User: The target is a DUF4258 domain-containing protein.
Target sequence: MKKIEIIPIAKKKSEQRGIWEDWIKETINSPEQVVEGYGGRKVAHRKYILGDKEYLLRVIYEEKEELYVVVTTYRTSQIDRYWREEKDENRI
Starting minibinder: QPNATPEEEDELLVLTLELYDEWERQGGRTFQGLLDFVLRKLSREFSREFIEYTVSLFWFGNQ

This is the structural model for those sequences.
Amino acid sequence: MKKIEIIPIAKKKSEQRGIWEDWIKETINSPEQVVEGYGGRKVAHRKYILGDKEYLLRVIYEEKEELYVVVTTYRTSQIDRYWREEKDENRI
Amino acid sequence: QPNATPEEEDELLVLTLELYDEWERQGGRTFQGLLDFVLRKLSREFSREFIEYTVSLFWFGNQ
């Protein structure tokens, strides 16, 4: 698997927000979705339960030949706003 | 919430990150200071409401 670098400001903010680095890495390495972001960046999506509530972790990153560079990350309760419906390309 | 696509949000979020870096190096320290700085730089391209939403997302991390 490629290395994951988290730029300093993204690391600082994720720590302040209580977003575990393990969740960021899991989201990059085992995303539930990957969507195209602005400027050729990608956004990895993974859902997590925190307390009794479900959140979407969004990890905005650049993919390079030998590494992923995390530019920013945040979690949101507004999952339906960002979650892509990826089912039924072969609808019956 | 503003009427913006997730891609437009991600664009402004990255621009806010870049402006934050510049603003912090100049001695900026408060949320209101950052918001005022981003508004000055980007209000011609993005609405005030959208900038307020995005800078808040950047600073606090939740929606």
């Amino acid at each position: 698997m490629k290395k994951i670098e988290i730029i300093p400001i993204a690391k600082k903010k994720s720590e302040q927000r209580g977003i575990w680095e393990d969740w960021i890495k899991e989201t990059i390495n085992s995303p539930e979705q990957v969507v195209e972001g602005y400027g050729g960046r990608k956004v990895a999506h993974r859902k997590y339960i925190l307390g009794d509530k479900e959140y979407l972790l969004r990890v905005i990153y650049e993919e390079k030949e030998e590494l992923y560079v995390v530019v920013t990350t945040y979690r949101t309760s507004q999952i339906d706003r960002y979650w892509r419906e990826e089912k039924d390309e072969n609808r019956i | 919430q503003p009427n913006a696509t997730p891609e437009e949000e991600d664009e402004l979020l990255v621009l806010t990150l870049e402006l934050y870096d510049e603003w912090e190096r100049q001695g900026g320290r408060t949320f209101q200071g950052l918001l005022d700085f981003v508004l000055r730089k980007l209000s011609r391209e993005f609405s005030r409401e959208f900038i307020e939403y995005t800078v808040s997302l950047f600073w606090f991390g939740n929606q």

Expert: All structures and binding outcomes here are computer predictions, not measurements.

User: What do E11D and L13F do to the binder?

Expert: Predicted binding is reduced. In the starting design, binder E11 rests against target Y38, and L13 against target Y74. The variant cannot be placed reliably, so whether the shorter acid or the bulkier ring is responsible remains open.

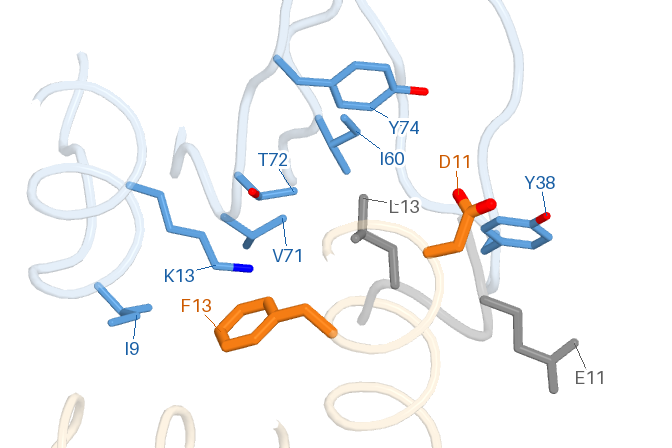
E11D and L13F near target Y38 and Y74, with old side chains gray, new ones orange and target residues blue. Dashes in these pictures mark polar contacts in a single prediction; the text follows the consensus of the predictions, so the two can differ.

User: What about E9N with L13I?

Expert: This variant comes out behind the start in the prediction. Binder E9 normally forms a salt bridge with target R81 and a hydrogen bond with Y82. Asparagine lacks that charge, and isoleucine may fit target Y74 differently, but there is no dependable pose to confirm either explanation.

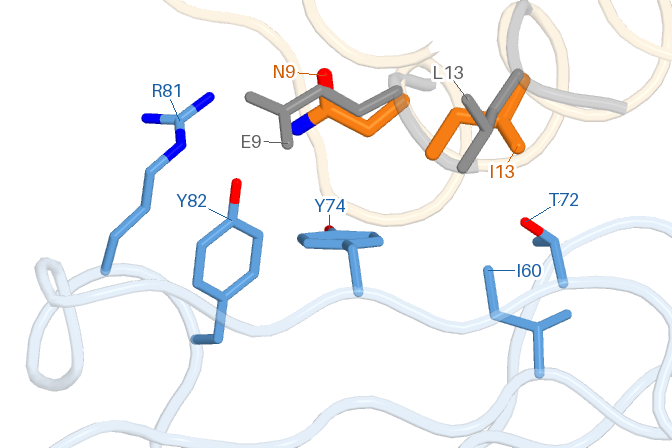
E9N and L13I overlaid on the earlier pose, near target Y74, R81 and Y82.

User: And D10I with E24K?

Expert: Predicted affinity is lower than for the start. Both original acids form salt bridges, binder D10 with target R58 and E24 with target K12. Isoleucine removes one charge and lysine reverses the other, which plausibly costs both pairings, although the new arrangement is uncertain.

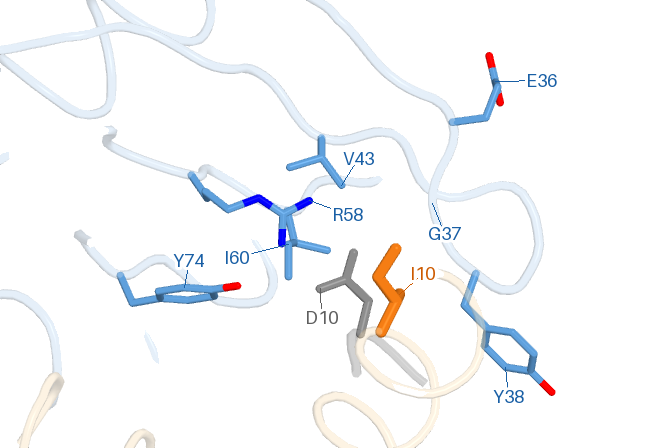
D10I overlaid on the earlier pose, beside target R58 and I60.

User: How do E8K and F58W fare?

Expert: Predicted binding is greatly improved, and this variant becomes the current lead. Binder F58, in the third helix, lies against target K13 and makes a backbone hydrogen bond to R17. The larger tryptophan keeps both and also reaches target I9. Elsewhere, binder E9 gains a hydrogen bond to target Y74, and L17 meets target I7. Position 8 has no stable contact before or after, but the mutations arrive together, so neither can take sole credit.

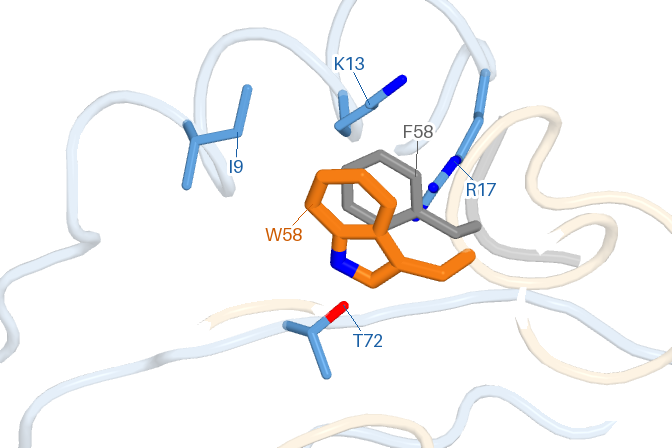
F58W among target I9, K13 and R17.

User: What happens with L13Y and W58S?

Expert: The variant is a much poorer predicted binder than the current lead. Binder Y13 trades target Y74 for T72 and a hydrogen bond to R17. S58 makes a backbone hydrogen bond to target K13 but loses the ring's packing against I9 and K13. Contacts along the binder's first helix also shift, with L15 leaving target Y38. The new bonds apparently cannot replace the lost packing.

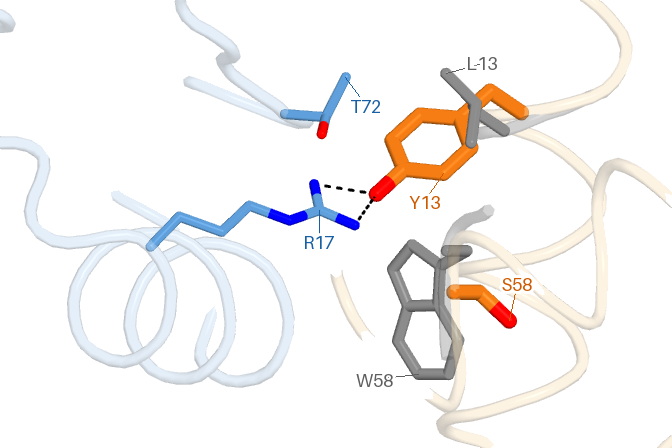
L13Y and W58S near target R17 and T72, with the old binder overlaid on the new pose.

User: And E9L with L57V?

Expert: Predicted affinity is far lower, and no reliable pose emerges. In the current lead, binder E9 pairs with target R81 and hydrogen bonds to Y74 and Y82, while L57 touches target Y74. A leucine side chain can make none of those polar bonds, a likely cost, though the smaller valine may contribute.

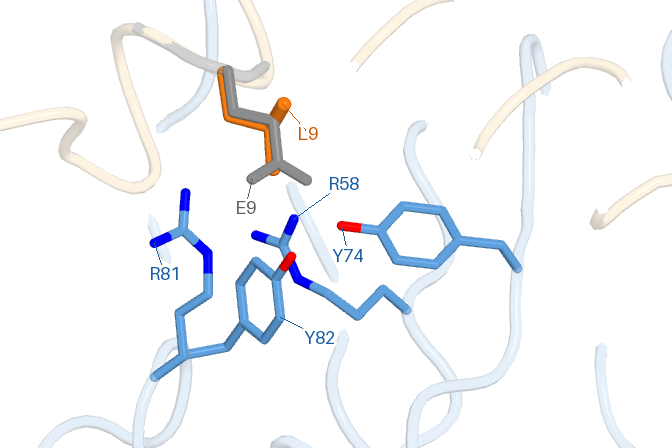
E9L overlaid on the earlier pose, near target Y74, R81 and Y82.

User: What do E11K and L17V do?

Expert: They come out ahead in the prediction, and both join the current lead. Binder K11 lies against target Y38 as glutamate did, suggesting that this contact uses the side chain's hydrocarbon stem. V17 keeps target V71 but gives up I7. Binder D10 gains target I60 and W58 hydrogen bonds to target T72, while binder E9 and L57 lose contacts with the target's tyrosines. This mixed exchange does not clearly explain the gain.

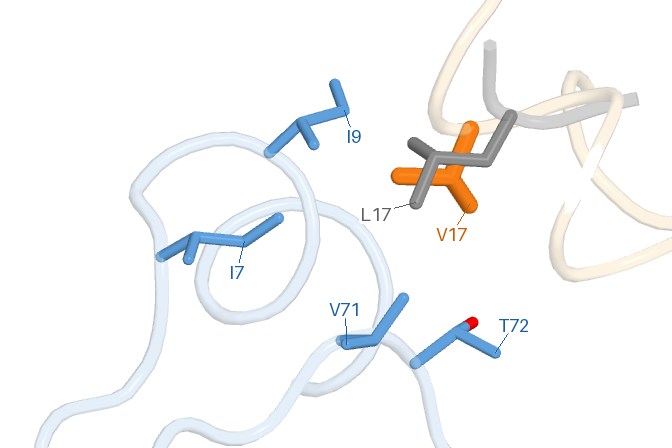
L17V beside target I7 and V71.

User: How about D10Y and L13K?

Expert: The pair is predicted to be strongly deleterious. Binder D10 had paired with target R58 and touched I60, while L13 covered target Y74. The variant's placement is unresolved, but removing an acid and adding a positive charge probably suits this arginine-bearing, partly hydrophobic surface badly.

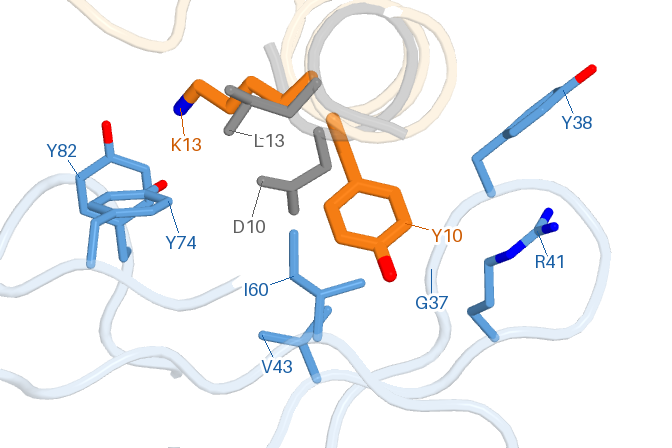
D10Y and L13K overlaid on the earlier pose, near target I60 and Y74.

User: And A4S with D10P?

Expert: Predicted binding is sharply reduced, with no trustworthy pose. Binder A4, in a loop, makes a backbone hydrogen bond to target R81, which serine could in principle retain. Proline is the likelier problem, since it cannot pair with target R58 and may distort the binder's first helix.

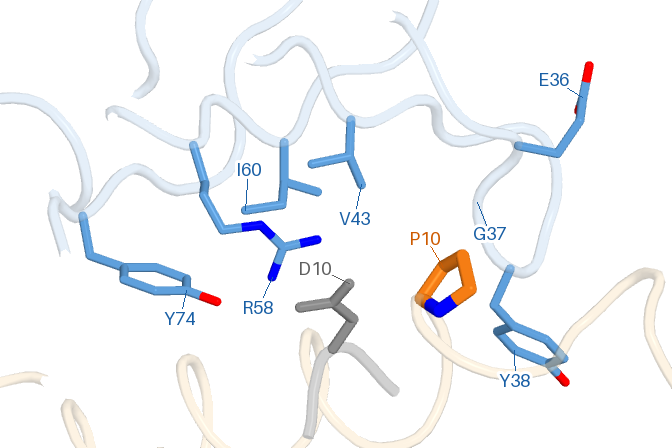
D10P near target R58 and I60.

User: What comes of Y20F and W58S?

Expert: This variant falls far behind the current lead in the prediction. Binder F20 keeps tyrosine's contact with target I9 and adds K13, whereas S58 only grazes target K13 and R17, losing tryptophan's packing and hydrogen bonds. Both variants containing W58S fare very poorly, suggesting that this site needs a large side chain.

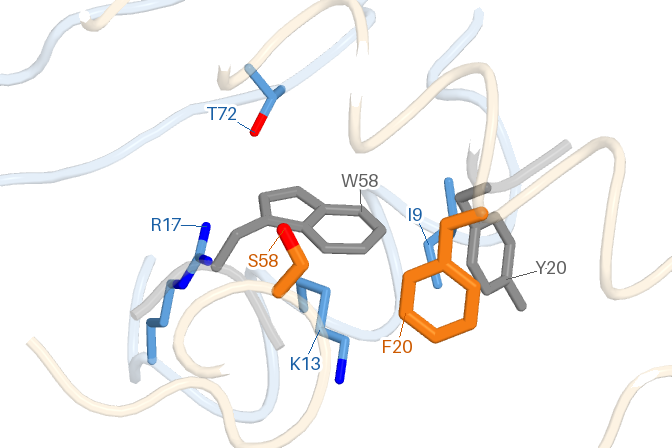
Y20F and W58S with target I9, K13 and R17.

User: What about V14E with Y20L?

Expert: Predicted affinity is much lower. Binder V14 had nestled against target Y38 and R41, and Y20 against target I9. Glutamate may be costly to bury even near an arginine, and leucine has less reach than tyrosine. Without a settled pose, both remain inferences.

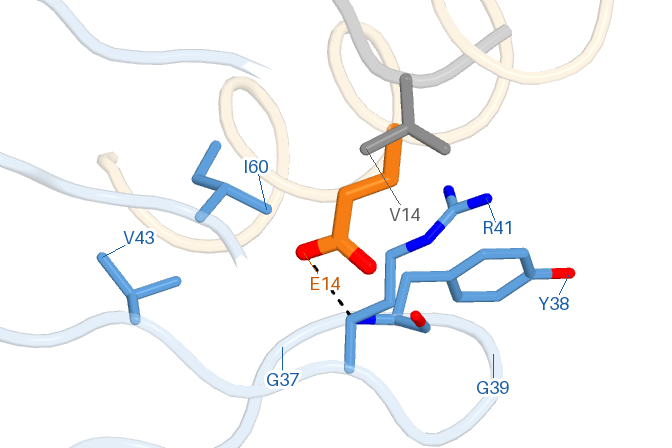
V14E beside target Y38, R41 and I60.

User: And D10V with L15Q?

Expert: The result is a poorer predicted binder. Binder V10 fits against target G37, V43 and I60 but loses the salt bridge to R58. Q15 scarcely reaches target Y38, where leucine had packed. New contacts, including a salt bridge from binder E7 to target R84, apparently do not compensate.

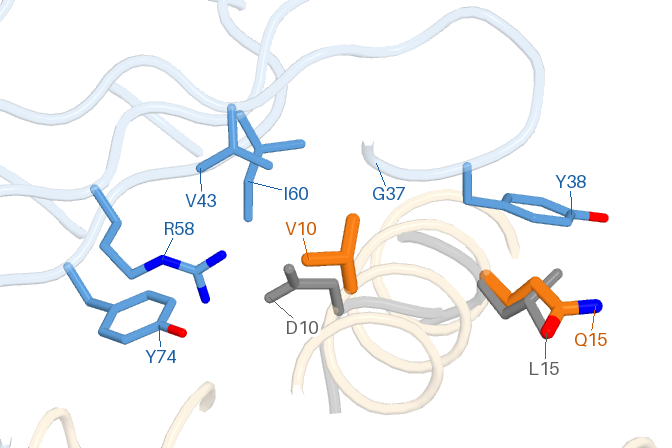
D10V and L15Q near target Y38, V43, R58 and I60.

User: How do K11E and E18D fare?

Expert: Predicted binding is reduced. Binder position 11 touches target Y38 with either charge. Shortening E18 to aspartate loses its salt bridge to target R41, and binder D10 slips off target I60. Reach may matter at position 18, though the charge reversal at 11 could also contribute.

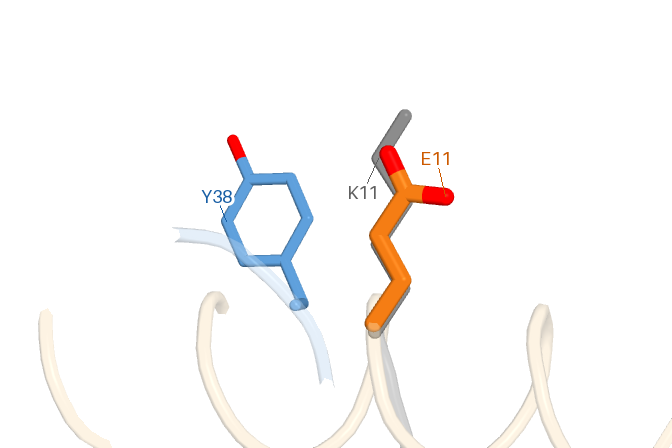
K11E beside target Y38.

User: What happens with L34F and G61D?

Expert: Together they are predicted to be highly deleterious. Binder G61, in a loop, had only brushed target R17. The binder now adopts a different pose, with D61 against target Y55, T76 and S77 and hydrogen bonded to R75 and S77. Position 34, in the binder's second helix, makes no lasting target contact either way, so any effect is probably indirect. More contacts at one residue need not make a better interface.

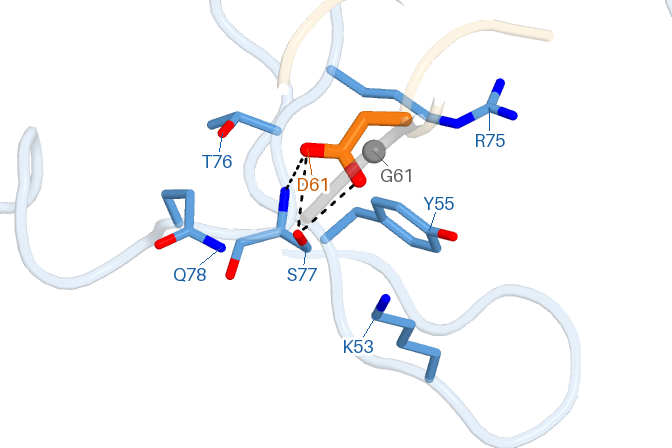
G61D near target Y55, R75, T76 and S77, with the old binder overlaid on the new pose.

User: And E18D with G61D?

Expert: Predicted affinity is far lower. This time binder D18 retains the salt bridge to target R41, and D61, like glycine, just skims target R17. Binder D10 loses target I60, but the contacts hardly explain so large a drop. G61D appears in both this variant and the previous one, hinting that the loop favors glycine's flexibility or lack of charge.

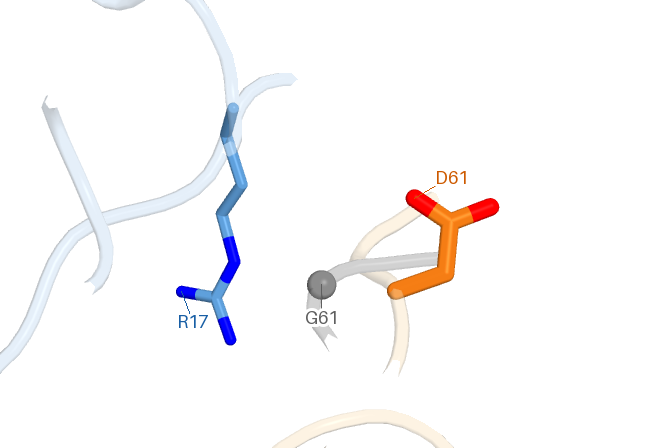
G61D near target R17.

User: What do D21M and L57S do?

Expert: They give a better predicted binder, which becomes the current lead. Binder D21 had no consistent partner, whereas methionine's flexible, nonpolar chain reaches target I7. Position 57 stays marginal to target R17, and W58 loses its hydrogen bond to target T72. The added hydrophobic contact is a plausible reason for the gain, although D21M is not tested alone.

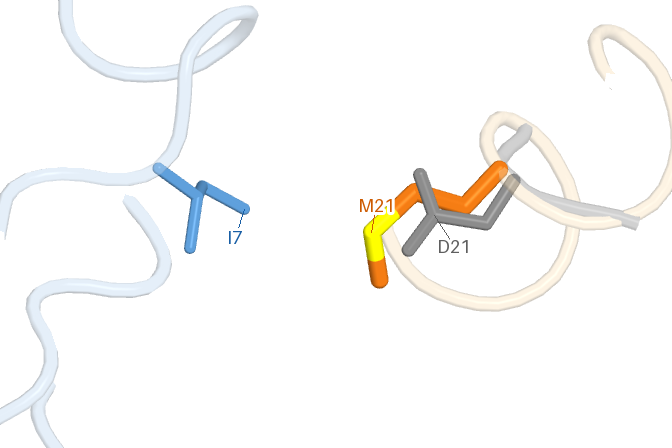
D21M beside target I7.

User: How about V14L and W58F?

Expert: The variant comes out behind in the prediction. Binder L14 keeps valine's contacts with target Y38, R41 and I60 and adds V71. F58 retains target I9, K13 and R17, adding a backbone hydrogen bond to K13. No lost contact accounts for the decline, though leucine may crowd a site that valine fits.

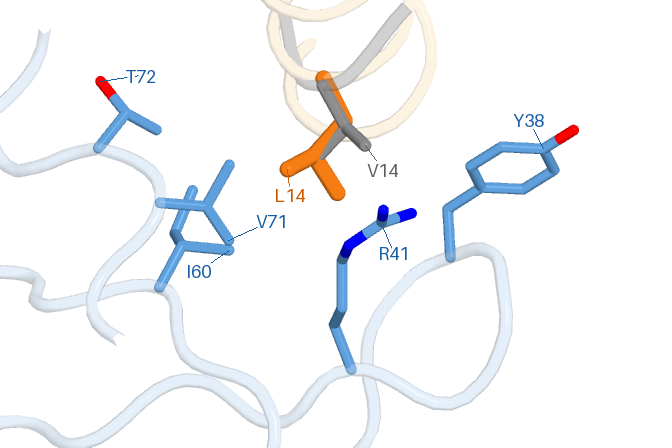
V14L among target Y38, R41, I60 and V71.

User: And W58F with N62D?

Expert: Predicted binding is essentially unchanged, so the current lead stays. Binder F58 again covers target I9 and K13, and neither residue at 62 engages the target steadily. Binder D10 gains a hydrogen bond to target Y74, while V17 loses target T72. Phenylalanine seems adequate here, which points toward V14L in the previous variant and cautions against crediting tryptophan alone for the earlier large gain.

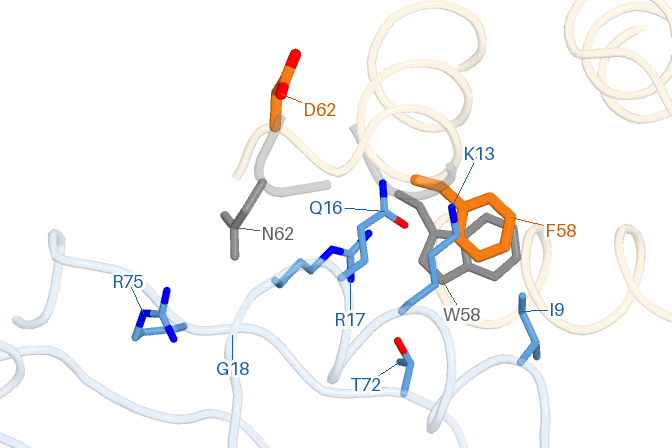
W58F and N62D near target I9, K13 and R17.

User: Which design is best overall?

Expert: It is the lead carrying E8K, E11K, L17V, D21M, L57S and F58W. Its predicted binding is greatly improved over the start, and its interface is modelled with confidence.

Final sequence: QPNATPEKEDKLLVLTVELYMEWERQGGRTFQGLLDFVLRKLSREFSREFIEYTVSSWWFGNQ

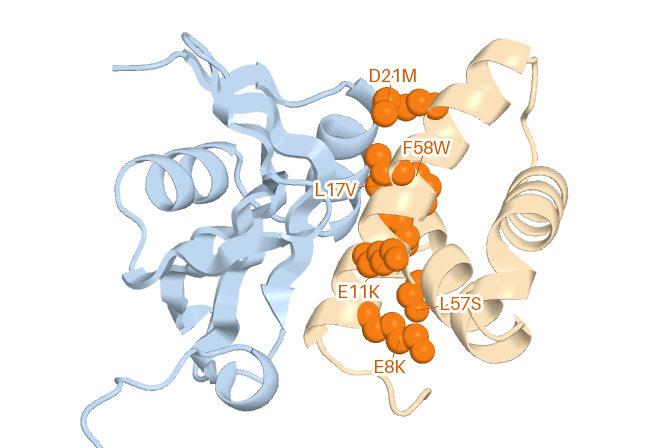
The whole final complex, with the target pale blue, the binder pale orange and side chains that differ from the start as orange spheres.

User: What does this target want from a binder?

Expert: The predictions favor a first helix whose acids meet the target's arginines: binder E9 with target R81, D10 with R58, and E18 with R41. Between them, they favor nonpolar side chains of moderate size, with binder L13 on target T72 and Y74, V14 on Y38, R41 and I60, L15 on Y38, and V17 on V71 and T72. Binder K11 also leans on target Y38, while Y20 and M21 extend the packing to target I9 and I7. In the third helix, an aromatic residue at 58, tryptophan or phenylalanine, covers target I9 and K13.

The predictions disfavor removing the binder's acids at 9 and 10, placing charges or bulkier residues at 13 and 14, shrinking 58 to serine, and replacing G61 with aspartate. Because every variant carries two mutations, these preferences at individual positions remain inferences.